# Holding an acidic, greasy surface: an antibody Fv against calmodulin 3

What should an antibody offer a surface that is both oily and negatively charged? That is the problem posed by the target, calmodulin 3, a calcium sensor whose calcium-binding loops are rich in acidic residues. At the site considered here, aspartates and glutamates lie beside exposed hydrophobic side chains, with an occasional lysine or arginine among them. Grease wants a close-fitting hydrophobic partner, while acids want positive charge or hydrogen bonds. A binder must satisfy both at once.

Everything reported here, structures and outcomes alike, is a model's prediction and not a laboratory measurement.

Target, calmodulin 3: QADQLTEEQIAEFKEAFSLFDKDGDGTITTKELGTVMRSLGQNPTEAELQDMINEVDADGNGTIDFPEFLTMMARKMKDTDSEEEIREAFRVFDKDGNGYISAAELRHVMTNLGEKLTDEEVDEMIREADIDGDGQVNYEEFVQMMTAK

Starting antibody, heavy and light variable domains: VH: QVQLPESGPRLVKPSETLSLTCSVSGESISGPLDMFTWIRQHPGKGLEWIGNIYPISYTQYSPSLKTRLTISIDTSKNQFYLRLNSATAADTAVYYCARSNPQLYSGALIFYFMDVWGQGTTVTVSS VL: DIVMTQSPLSLPVTPGEPASISCRSSQSVVKHKRYSVLDWYLQKPGQSPQLLIYLASNRASGVPDRFSGSGSGTYFTLKISRVEAEDVGVYYCMQSLHTPYTFGQGTKVEIK

Structure prediction before any mutation:
Amino acid sequence: QADQLTEEQIAEFKEAFSLFDKDGDGTITTKELGTVMRSLGQNPTEAELQDMINEVDADGNGTIDFPEFLTMMARKMKDTDSEEEIREAFRVFDKDGNGYISAAELRHVMTNLGEKLTDEEVDEMIREADIDGDGQVNYEEFVQMMTAK
Amino acid sequence: QVQLPESGPRLVKPSETLSLTCSVSGESISGPLDMFTWIRQHPGKGLEWIGNIYPISYTQYSPSLKTRLTISIDTSKNQFYLRLNSATAADTAVYYCARSNPQLYSGALIFYFMDVWGQGTTVTVSS
Amino acid sequence: DIVMTQSPLSLPVTPGEPASISCRSSQSVVKHKRYSVLDWYLQKPGQSPQLLIYLASNRASGVPDRFSGSGSGTYFTLKISRVEAEDVGVYYCMQSLHTPYTFGQGTKVEIK
């Protein structure tokens, strides 16, 4: 939620939003959302942009007011922080830096992240992630699966 | 219970600055998405929106007043303010402040409704 | 600017009978394909306005069931199923989709 943003983040977002608020009426067009985000150093995909726009303007011809923009950015920042935290936990076990860890190591990371999953639930997730069946898991794809909503 | 008393001079001379304070009581101005509004009502007339402010000092102003208008907020005093420069007789009105909390309808879709109003203060602009 | 036009401007009523007020906007006030950003306020004699209906059809907290709102897009109706003496005052519709936010002219409801 927007109240989880720092005052510095809010000021930065306000400045970026204001550059595209041409009439000073407190809105930007949904077509400008991508440009505003890129000015803040974000790099959303077209799919991410479309999902964000669909939350407030299913027609894609409307506007986004500043509170809505703050809420979008707060959620985006929280999701990014969560993904990086999970990646760091996996990197501890990827000594070769090849993006893979064993299923046993994956189970250990999931336990350390405080997940209350049964052994059967973890085994099922590993089976879904271990496409080749070789006991090695591409953890980038696994992180994406865990953080997908 | 949230209350929004307005205060300030009842009489303002032409060309001077009309200044009003809205004091928020019964809750703190703490949410970055809260919205505070000034509305006025000319004698015998309907309601006119003046502008909005959020606690992050982001503002939206009526275009007809924008060049003379400043709305500001002081979260430490739990107050927001109206300043209208170069007052004329046309600015004679009852001035209301109002508060809207955000209503989330989907992840980022937000609507505002003025659910709390002050009692209003009459300002007369005359010599 | 979005112009809000109310009809009638004056509405004398008999207690116990229904009343209806219309509001038309010069442009659509729909957001997200489904939400009409149109509110109704009542200003009783000598009082500040109070919120009655938000998003065209939702009653605000504490508003009696006899008040209902309907419509979407550019045409909206406020109905009072059985008018009571306490319902007298001036009713305003307002759009808050685009700045400047704009009110209708008001409909004065009074007892015959």

Numbering runs sequentially along each chain, so it does not follow antibody numbering schemes.

In the starting model, the heavy chain supplies most of the grease. Pro32 and Leu33 in CDR-H1, Tyr54 and Ile56 in CDR-H2, and Leu109 and Ile110 in CDR-H3 cover target residues such as Ala2, Ile10, Val56, Phe66 and Pro67. The light chain brings Lys31, His32 and Lys33 of CDR-L1 to the acidic side. Each trial below is made on the incumbent, the best design so far.

## Heavy L109I

Can heavy L109I be regarded as beneficial for engagement of the target? Leu109 sits in CDR-H3 and packs against the target's Val56.

Result: No, it is predicted to be inconsequential, and the incumbent stays. Ile109 still rests on Val56, while light Lys31 and His32 pick up polar contacts and lose some packing. Leucine and isoleucine are equally greasy and alike in size, which probably explains the tie.

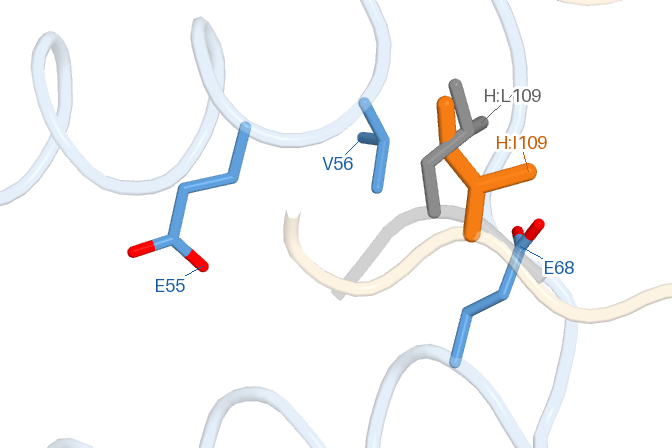
Heavy L109I, with the old side chain in gray, the new one in orange and the target's Glu55, Val56 and Glu68 in blue. Each close-up shows one of several predicted models, with close polar atoms joined by dashes; only those that persist from model to model count as bonds in the text.

## Heavy Y54R/I110F

What is the impact of heavy Y54R/I110F on binding strength? Tyr54, in CDR-H2, packs on the target's Pro67. Ile110, in CDR-H3, covers Pro67 and Glu68.

Result: Binding strength is predicted to decrease, so neither swap is kept. The model cannot place either new side chain with confidence. Trading an aromatic ring for a charged chain beside a proline may cost packing, but the two swaps cannot be separated.

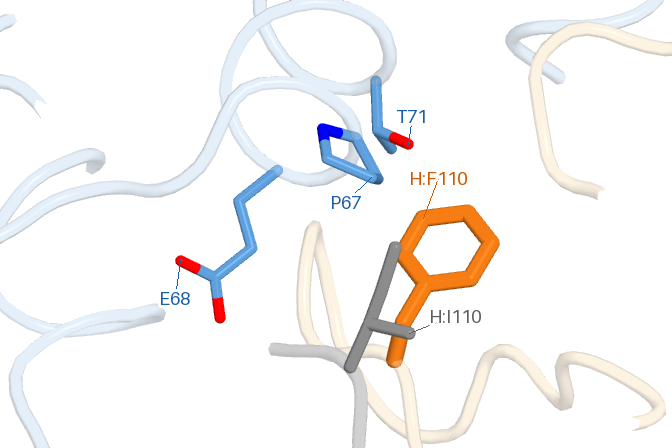
Heavy I110F near the target's Pro67, Glu68 and Thr71.

## Heavy S57N/light K33H

Is heavy S57N/light K33H a gain-of-affinity change? Ser57, in CDR-H2, makes only marginal contact with the target's Lys14. Light Lys33, in CDR-L1, lies against Ala58 and Asp59.

Result: Yes, affinity is predicted to improve, and both swaps enter the incumbent. The backbone of Asn57 now hydrogen-bonds to Lys14, and His33 hydrogen-bonds to Asp59. These polar contacts plausibly outweigh what heavy Tyr58 loses at Phe17 and Asp21, though the pair shares the credit.

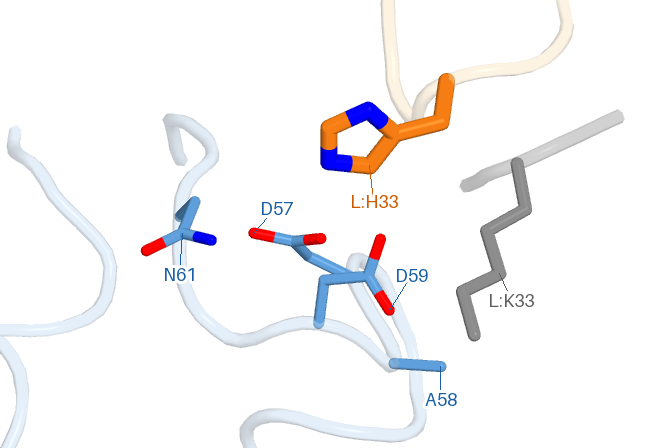
Light K33H beside the target's Asp57, Ala58, Asp59 and Asn61.

## Heavy L33F

Is the binder a worse one after heavy L33F than the incumbent is? Leu33, in CDR-H1, packs on the target's Ala2 and Pro67.

Result: Yes, it is predicted to bind far worse, and Leu33 stays. No reliable position emerges for the phenylalanine. A likely reason is size: the bulkier ring may not fit the space that leucine fills.

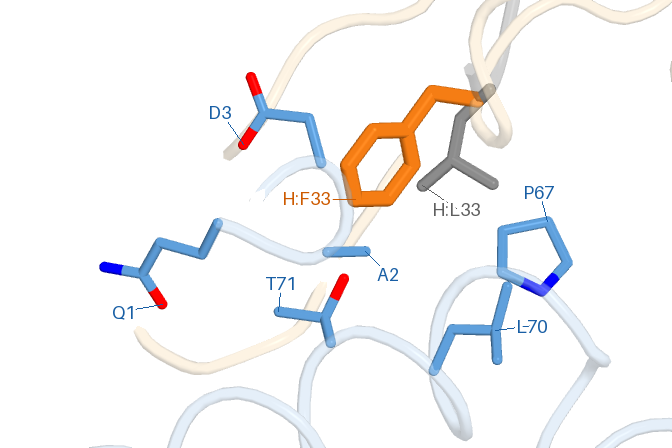
Heavy L33F among the target's Ala2, Asp3, Pro67 and Leu70.

## Heavy L109I, on the present incumbent

What does heavy L109I do to complex formation now that Asn57 and light His33 are in place? Leu109 here only grazes the target's Glu55, Val56 and Glu68.

Result: Complex formation is predicted to be favoured, and Ile109 is carried forward. It packs on Val56, while light His32 gains a hydrogen bond to Glu68 and light His33 shifts towards Asp57 and Asn61. The firmer hydrophobic contact may help, yet the same swap was neutral earlier, so its value seems to depend on its surroundings.

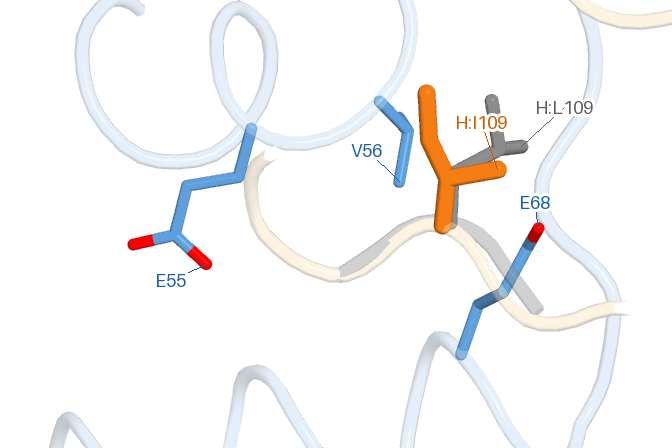
Heavy L109I on the later incumbent, with the target's Glu55, Val56 and Glu68.

## Heavy Q60R

Can heavy Q60R be regarded as beneficial? Gln60, in CDR-H2, has only slight contact with the target's Asp25 and Gly26.

Result: No, it is predicted to be inconsequential, and Gln60 remains. Arg60 does form a hydrogen bond to the backbone of Asp25. Why this brings no gain, the contacts do not say.

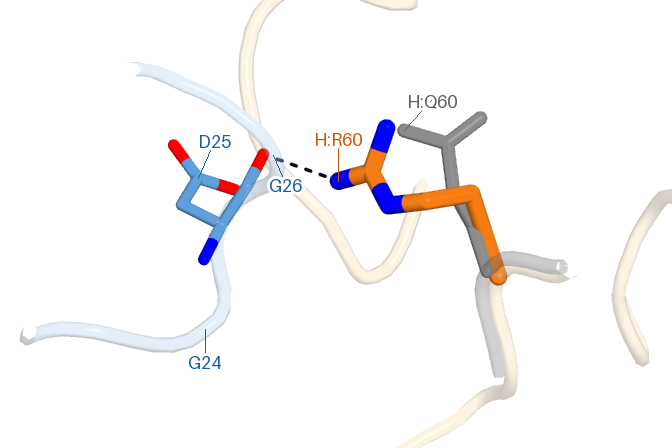
Heavy Q60R at the target's Gly24, Asp25 and Gly26.

## Heavy N57G/light H33K

What is the impact of heavy N57G/light H33K on binding strength? Asn57 holds the target's Lys14 through a backbone hydrogen bond. Light His33 hydrogen-bonds to Asp57 and packs on Asn61.

Result: Binding strength is predicted to decrease, and the incumbent stands. Light Lys33 gains a salt bridge with Asp59, but Gly57 retains almost nothing at Lys14. Glycine's flexibility may make that backbone contact harder to hold, although the pair leaves the blame unassigned.

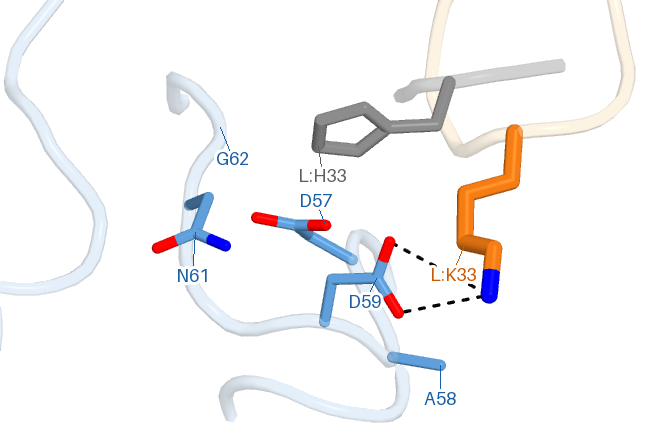
Light H33K near the target's Asp57, Ala58, Asp59 and Asn61.

## Heavy A108G/I109V

Is heavy A108G/I109V a gain-of-affinity change? In CDR-H3, Ala108 pairs backbone to backbone with the target's Glu55 and packs on Thr71, while Ile109 packs on Val56.

Result: No, it is predicted to reduce affinity greatly, and both swaps are dropped. Neither new residue settles into a dependable position. Both swaps trim hydrophobic bulk, which probably weakens the packing, but their shares are unknown.

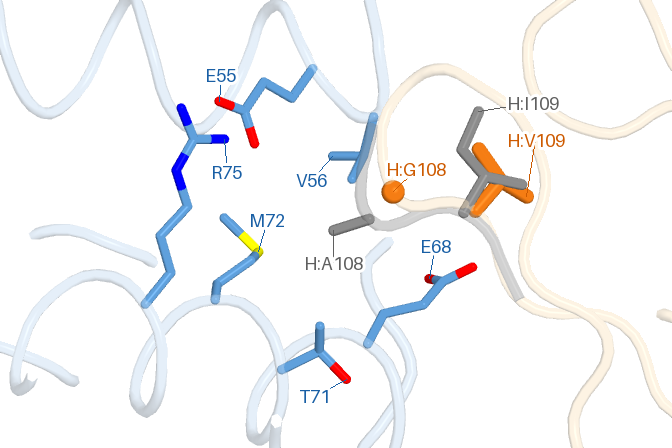
Heavy A108G/I109V with the target's Glu55, Val56, Thr71 and Arg75.

## Heavy Y54K/N57S

Is the binder a worse one after heavy Y54K/N57S than the incumbent is? Tyr54 packs on the target's Pro67, and the backbone of Asn57 hydrogen-bonds to Lys14.

Result: Yes, it is predicted to bind far worse, and the incumbent is unchanged. The model is unsure where either new side chain goes. Lysine lacks the aromatic face that tyrosine offers Pro67, a plausible cost, though the return to serine at 57 may contribute too.

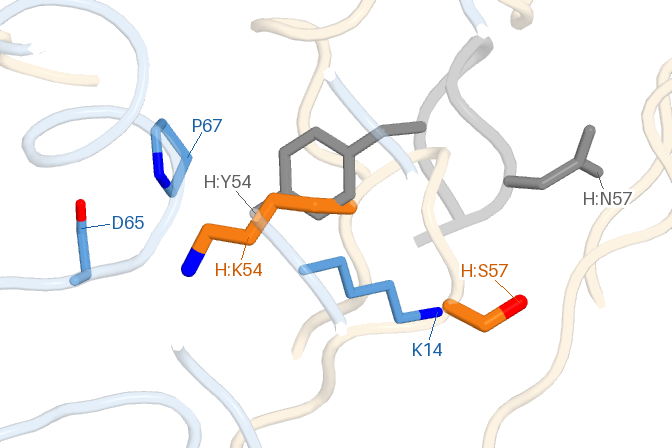
Heavy Y54K/N57S near the target's Lys14, Asp65 and Pro67.

## Heavy Q60D/G107S

What do heavy Q60D/G107S do to complex formation? Gln60 lies loosely by the target's Asp25 and Gly26. Gly107, in CDR-H3, makes a backbone hydrogen bond to Arg75.

Result: Complex formation is predicted to be strongly disfavoured, so neither swap is kept. Ser107 adds a hydrogen bond to Arg75 and the light chain gains contacts at Gly24 and Asp25, but Asp60 has no lasting contact and Ala108 loses its backbone bond with Glu55. A negative charge brought near an acidic loop is a likely liability, though the trial does not isolate it.

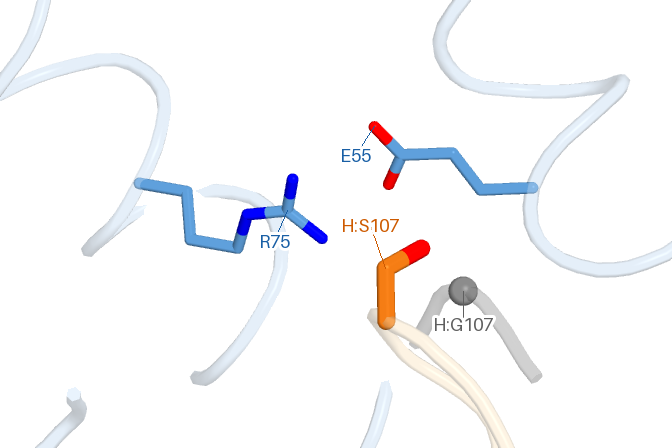
Heavy G107S with the target's Glu55 and Arg75.

## Heavy Y54F/light H98W

Can heavy Y54F/light H98W be regarded as beneficial? Tyr54 packs on the target's Pro67. Light His98, in CDR-L3, only brushes Asp25.

Result: No, it is predicted to be detrimental, and the incumbent stays. Yet Phe54 still packs on Pro67, and Trp98 now covers Asp25, Thr27 and Thr63. The contacts do not explain the loss: more surface touched is not always better binding.

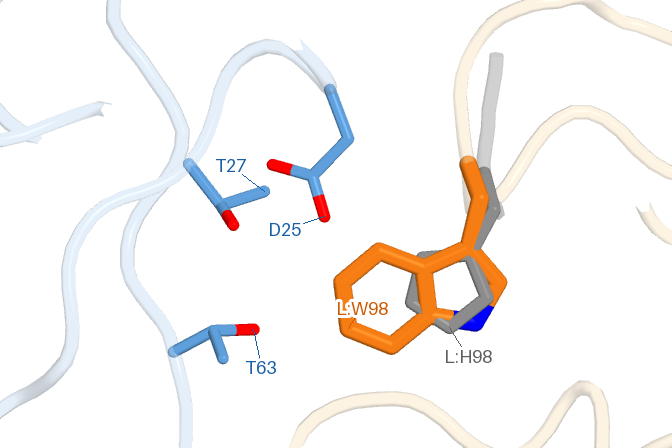
Light H98W over the target's Asp25, Thr27 and Thr63.

## Light H32N/T99R

What is the impact of light H32N/T99R on binding strength? His32 packs on the target's Val56 and hydrogen-bonds to its backbone and to Glu68. Thr99, in CDR-L3, hydrogen-bonds to the backbone of Asp25.

Result: Binding strength is predicted to decrease, and both original residues remain. Asn32 reaches only the backbone of Ala58. Arg99 gains a salt bridge with Asp65, but light Lys31 loses its own there. The smaller asparagine probably cannot replace histidine's several contacts, although the pair is not separated.

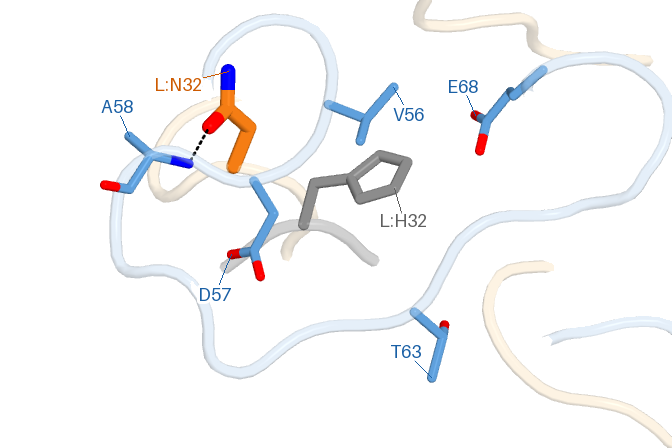
Light H32N near the target's Val56, Asp57, Ala58 and Glu68.

## Heavy S106K

Is heavy S106K a gain-of-affinity swap? Ser106, in CDR-H3, is barely in reach of the target's Glu55.

Result: No, affinity is predicted to be unchanged, and Ser106 stays. Lys106 has equally little contact with Glu55. A positive charge near an acid probably helps little unless the two truly meet.

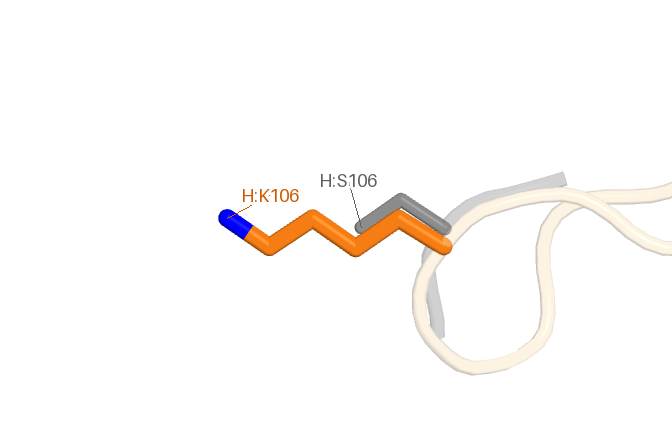
Heavy S106K, with no target residue close enough to be drawn.

## Heavy P32V/Q60R

Is the binder a worse one after heavy P32V/Q60R than the incumbent is? Pro32, in CDR-H1, packs on the target's Ala2 and Asp3. Gln60 touches Asp25 and Gly26 only lightly.

Result: No, it is predicted to bind better, and both swaps join the incumbent. Val32 keeps the packing and adds a backbone hydrogen bond to Asp3, while Arg60 hydrogen-bonds to the backbone of Asp25. Since Q60R alone was neutral on this same incumbent, P32V probably matters more, perhaps because valine's backbone is freer to hydrogen-bond than proline's.

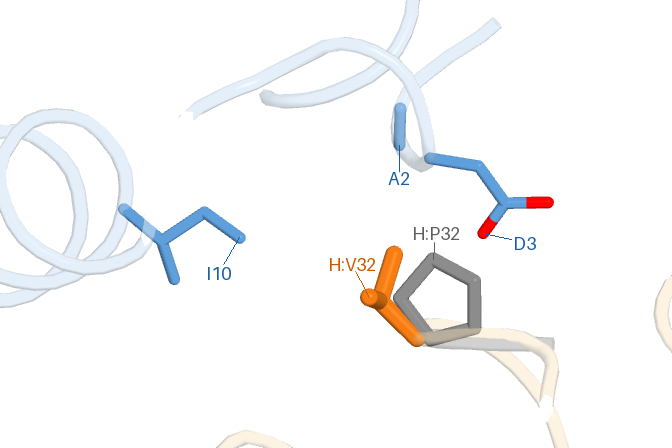
Heavy P32V with the target's Ala2, Asp3 and Ile10.

## Heavy I56L/R60N

What do heavy I56L/R60N do to complex formation? Ile56, in CDR-H2, packs on the target's Ile10 and Phe66 and makes a backbone hydrogen bond to Lys14. Arg60 hydrogen-bonds to the backbone of Asp25.

Result: Complex formation is predicted to be strongly disfavoured, and the incumbent holds. Leu56 keeps Ile10 and the Lys14 bond but loses Phe66, and Asn60 makes only weak contact. Leucine's different shape may fit this pocket less well, though the shorter Asn60 could share the blame.

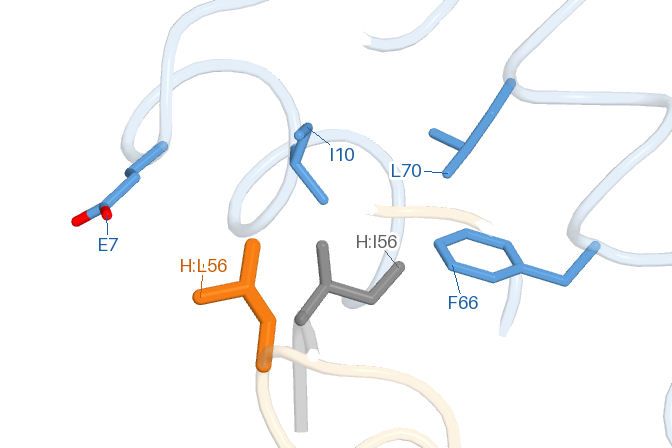
Heavy I56L among the target's Glu7, Ile10, Phe66 and Leu70.

## Heavy S106G/A108S

Can heavy S106G/A108S be regarded as beneficial? Ser106 hardly meets the target's Glu55. Ala108 pairs with Glu55 through its backbone and packs on Thr71.

Result: Yes, it is predicted to be beneficial, and both swaps are carried forward. Ser108 keeps both contacts and adds a hydrogen bond to Glu55, while Gly106 contributes as little as serine did. The added hydroxyl beside an acid is the likelier source of the gain, but the trial does not prove it.

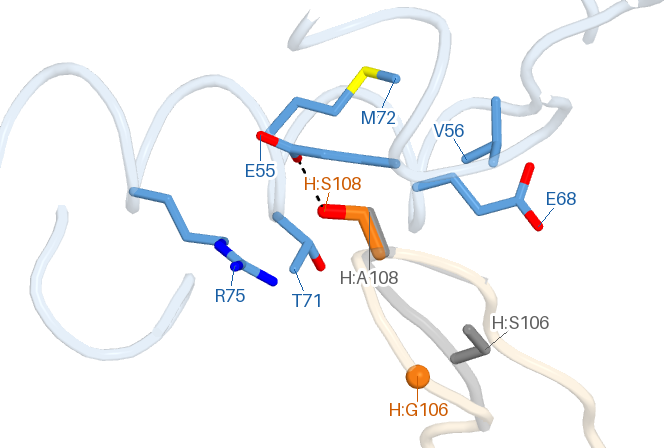
Heavy S106G/A108S near the target's Glu55, Val56, Thr71 and Arg75.

## Heavy G107N

What is the impact of heavy G107N on binding strength? Gly107 makes a backbone hydrogen bond to the target's Arg75.

Result: Binding strength is predicted to be unaffected, so Gly107 stays. Asn107 packs on Glu55 and Arg75, but neighbouring Ser108 loses its backbone bond with Glu55 and its packing on Thr71. Gains and losses may simply cancel.

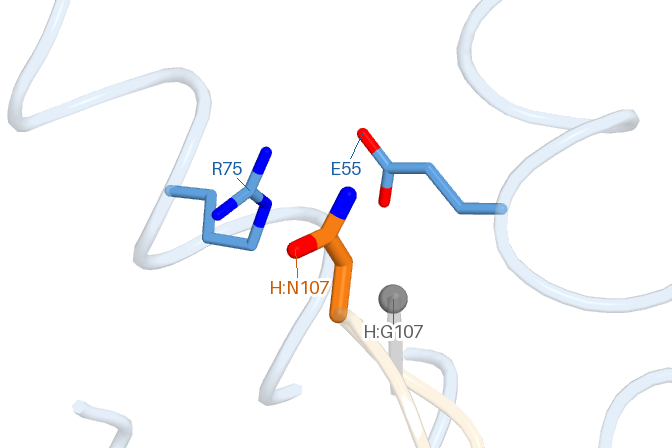
Heavy G107N with the target's Glu55 and Arg75.

## The design that stands at the end

The last incumbent is the overall best, carrying heavy P32V/S57N/Q60R/S106G/A108S/L109I and light K33H. It is predicted to bind far better than the starting antibody, with moderate confidence in its modelled interface.

Final antibody, heavy and light variable domains: VH: QVQLPESGPRLVKPSETLSLTCSVSGESISGVLDMFTWIRQHPGKGLEWIGNIYPINYTRYSPSLKTRLTISIDTSKNQFYLRLNSATAADTAVYYCARSNPQLYGGSIIFYFMDVWGQGTTVTVSS VL: DIVMTQSPLSLPVTPGEPASISCRSSQSVVKHHRYSVLDWYLQKPGQSPQLLIYLASNRASGVPDRFSGSGSGTYFTLKISRVEAEDVGVYYCMQSLHTPYTFGQGTKVEIK

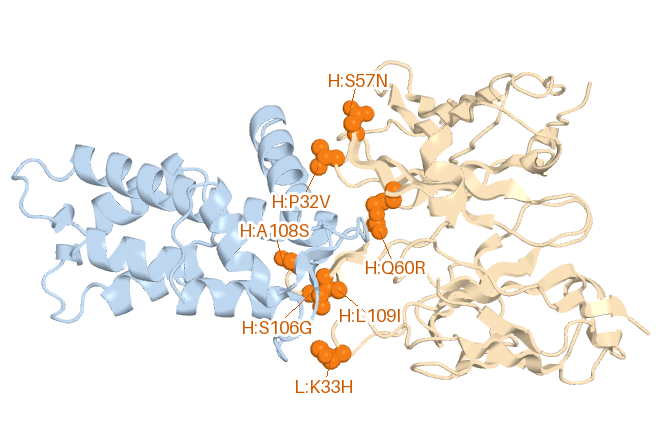
The whole final complex, with the target in pale blue, the binder in pale orange and the side chains that differ from the start as orange spheres.

## What this target wants from a binder

The predictions favor a snug hydrophobic core from the heavy chain. Leu33 should stay, since phenylalanine there is strongly disfavoured. Position 56 appears to want isoleucine, and position 109 isoleucine or leucine, although the evidence against Leu56 and Val109 comes from paired swaps. Tyr54 is best left alone: arginine, lysine and phenylalanine all appear in losing pairs.

Around that core, the predictions favor modest polar groups that meet the target's acids and backbone. Val32 and Asn57 offer backbone hydrogen bonds to Asp3 and Lys14, and Ser108 answers Glu55. On the light chain, Lys31 bridges Asp65 and Glu68, while His32 and His33 serve the acidic stretch from Asp57 to Glu68. Position 60 tolerates glutamine or arginine, but aspartate looks risky near Asp25.

What should be avoided? Charge in place of the aromatic ring at 54, extra bulk at 33, and the assumption that any new contact is a gain. Salt bridges and broader packing appear in several losing designs, so a new contact must be weighed against those it displaces.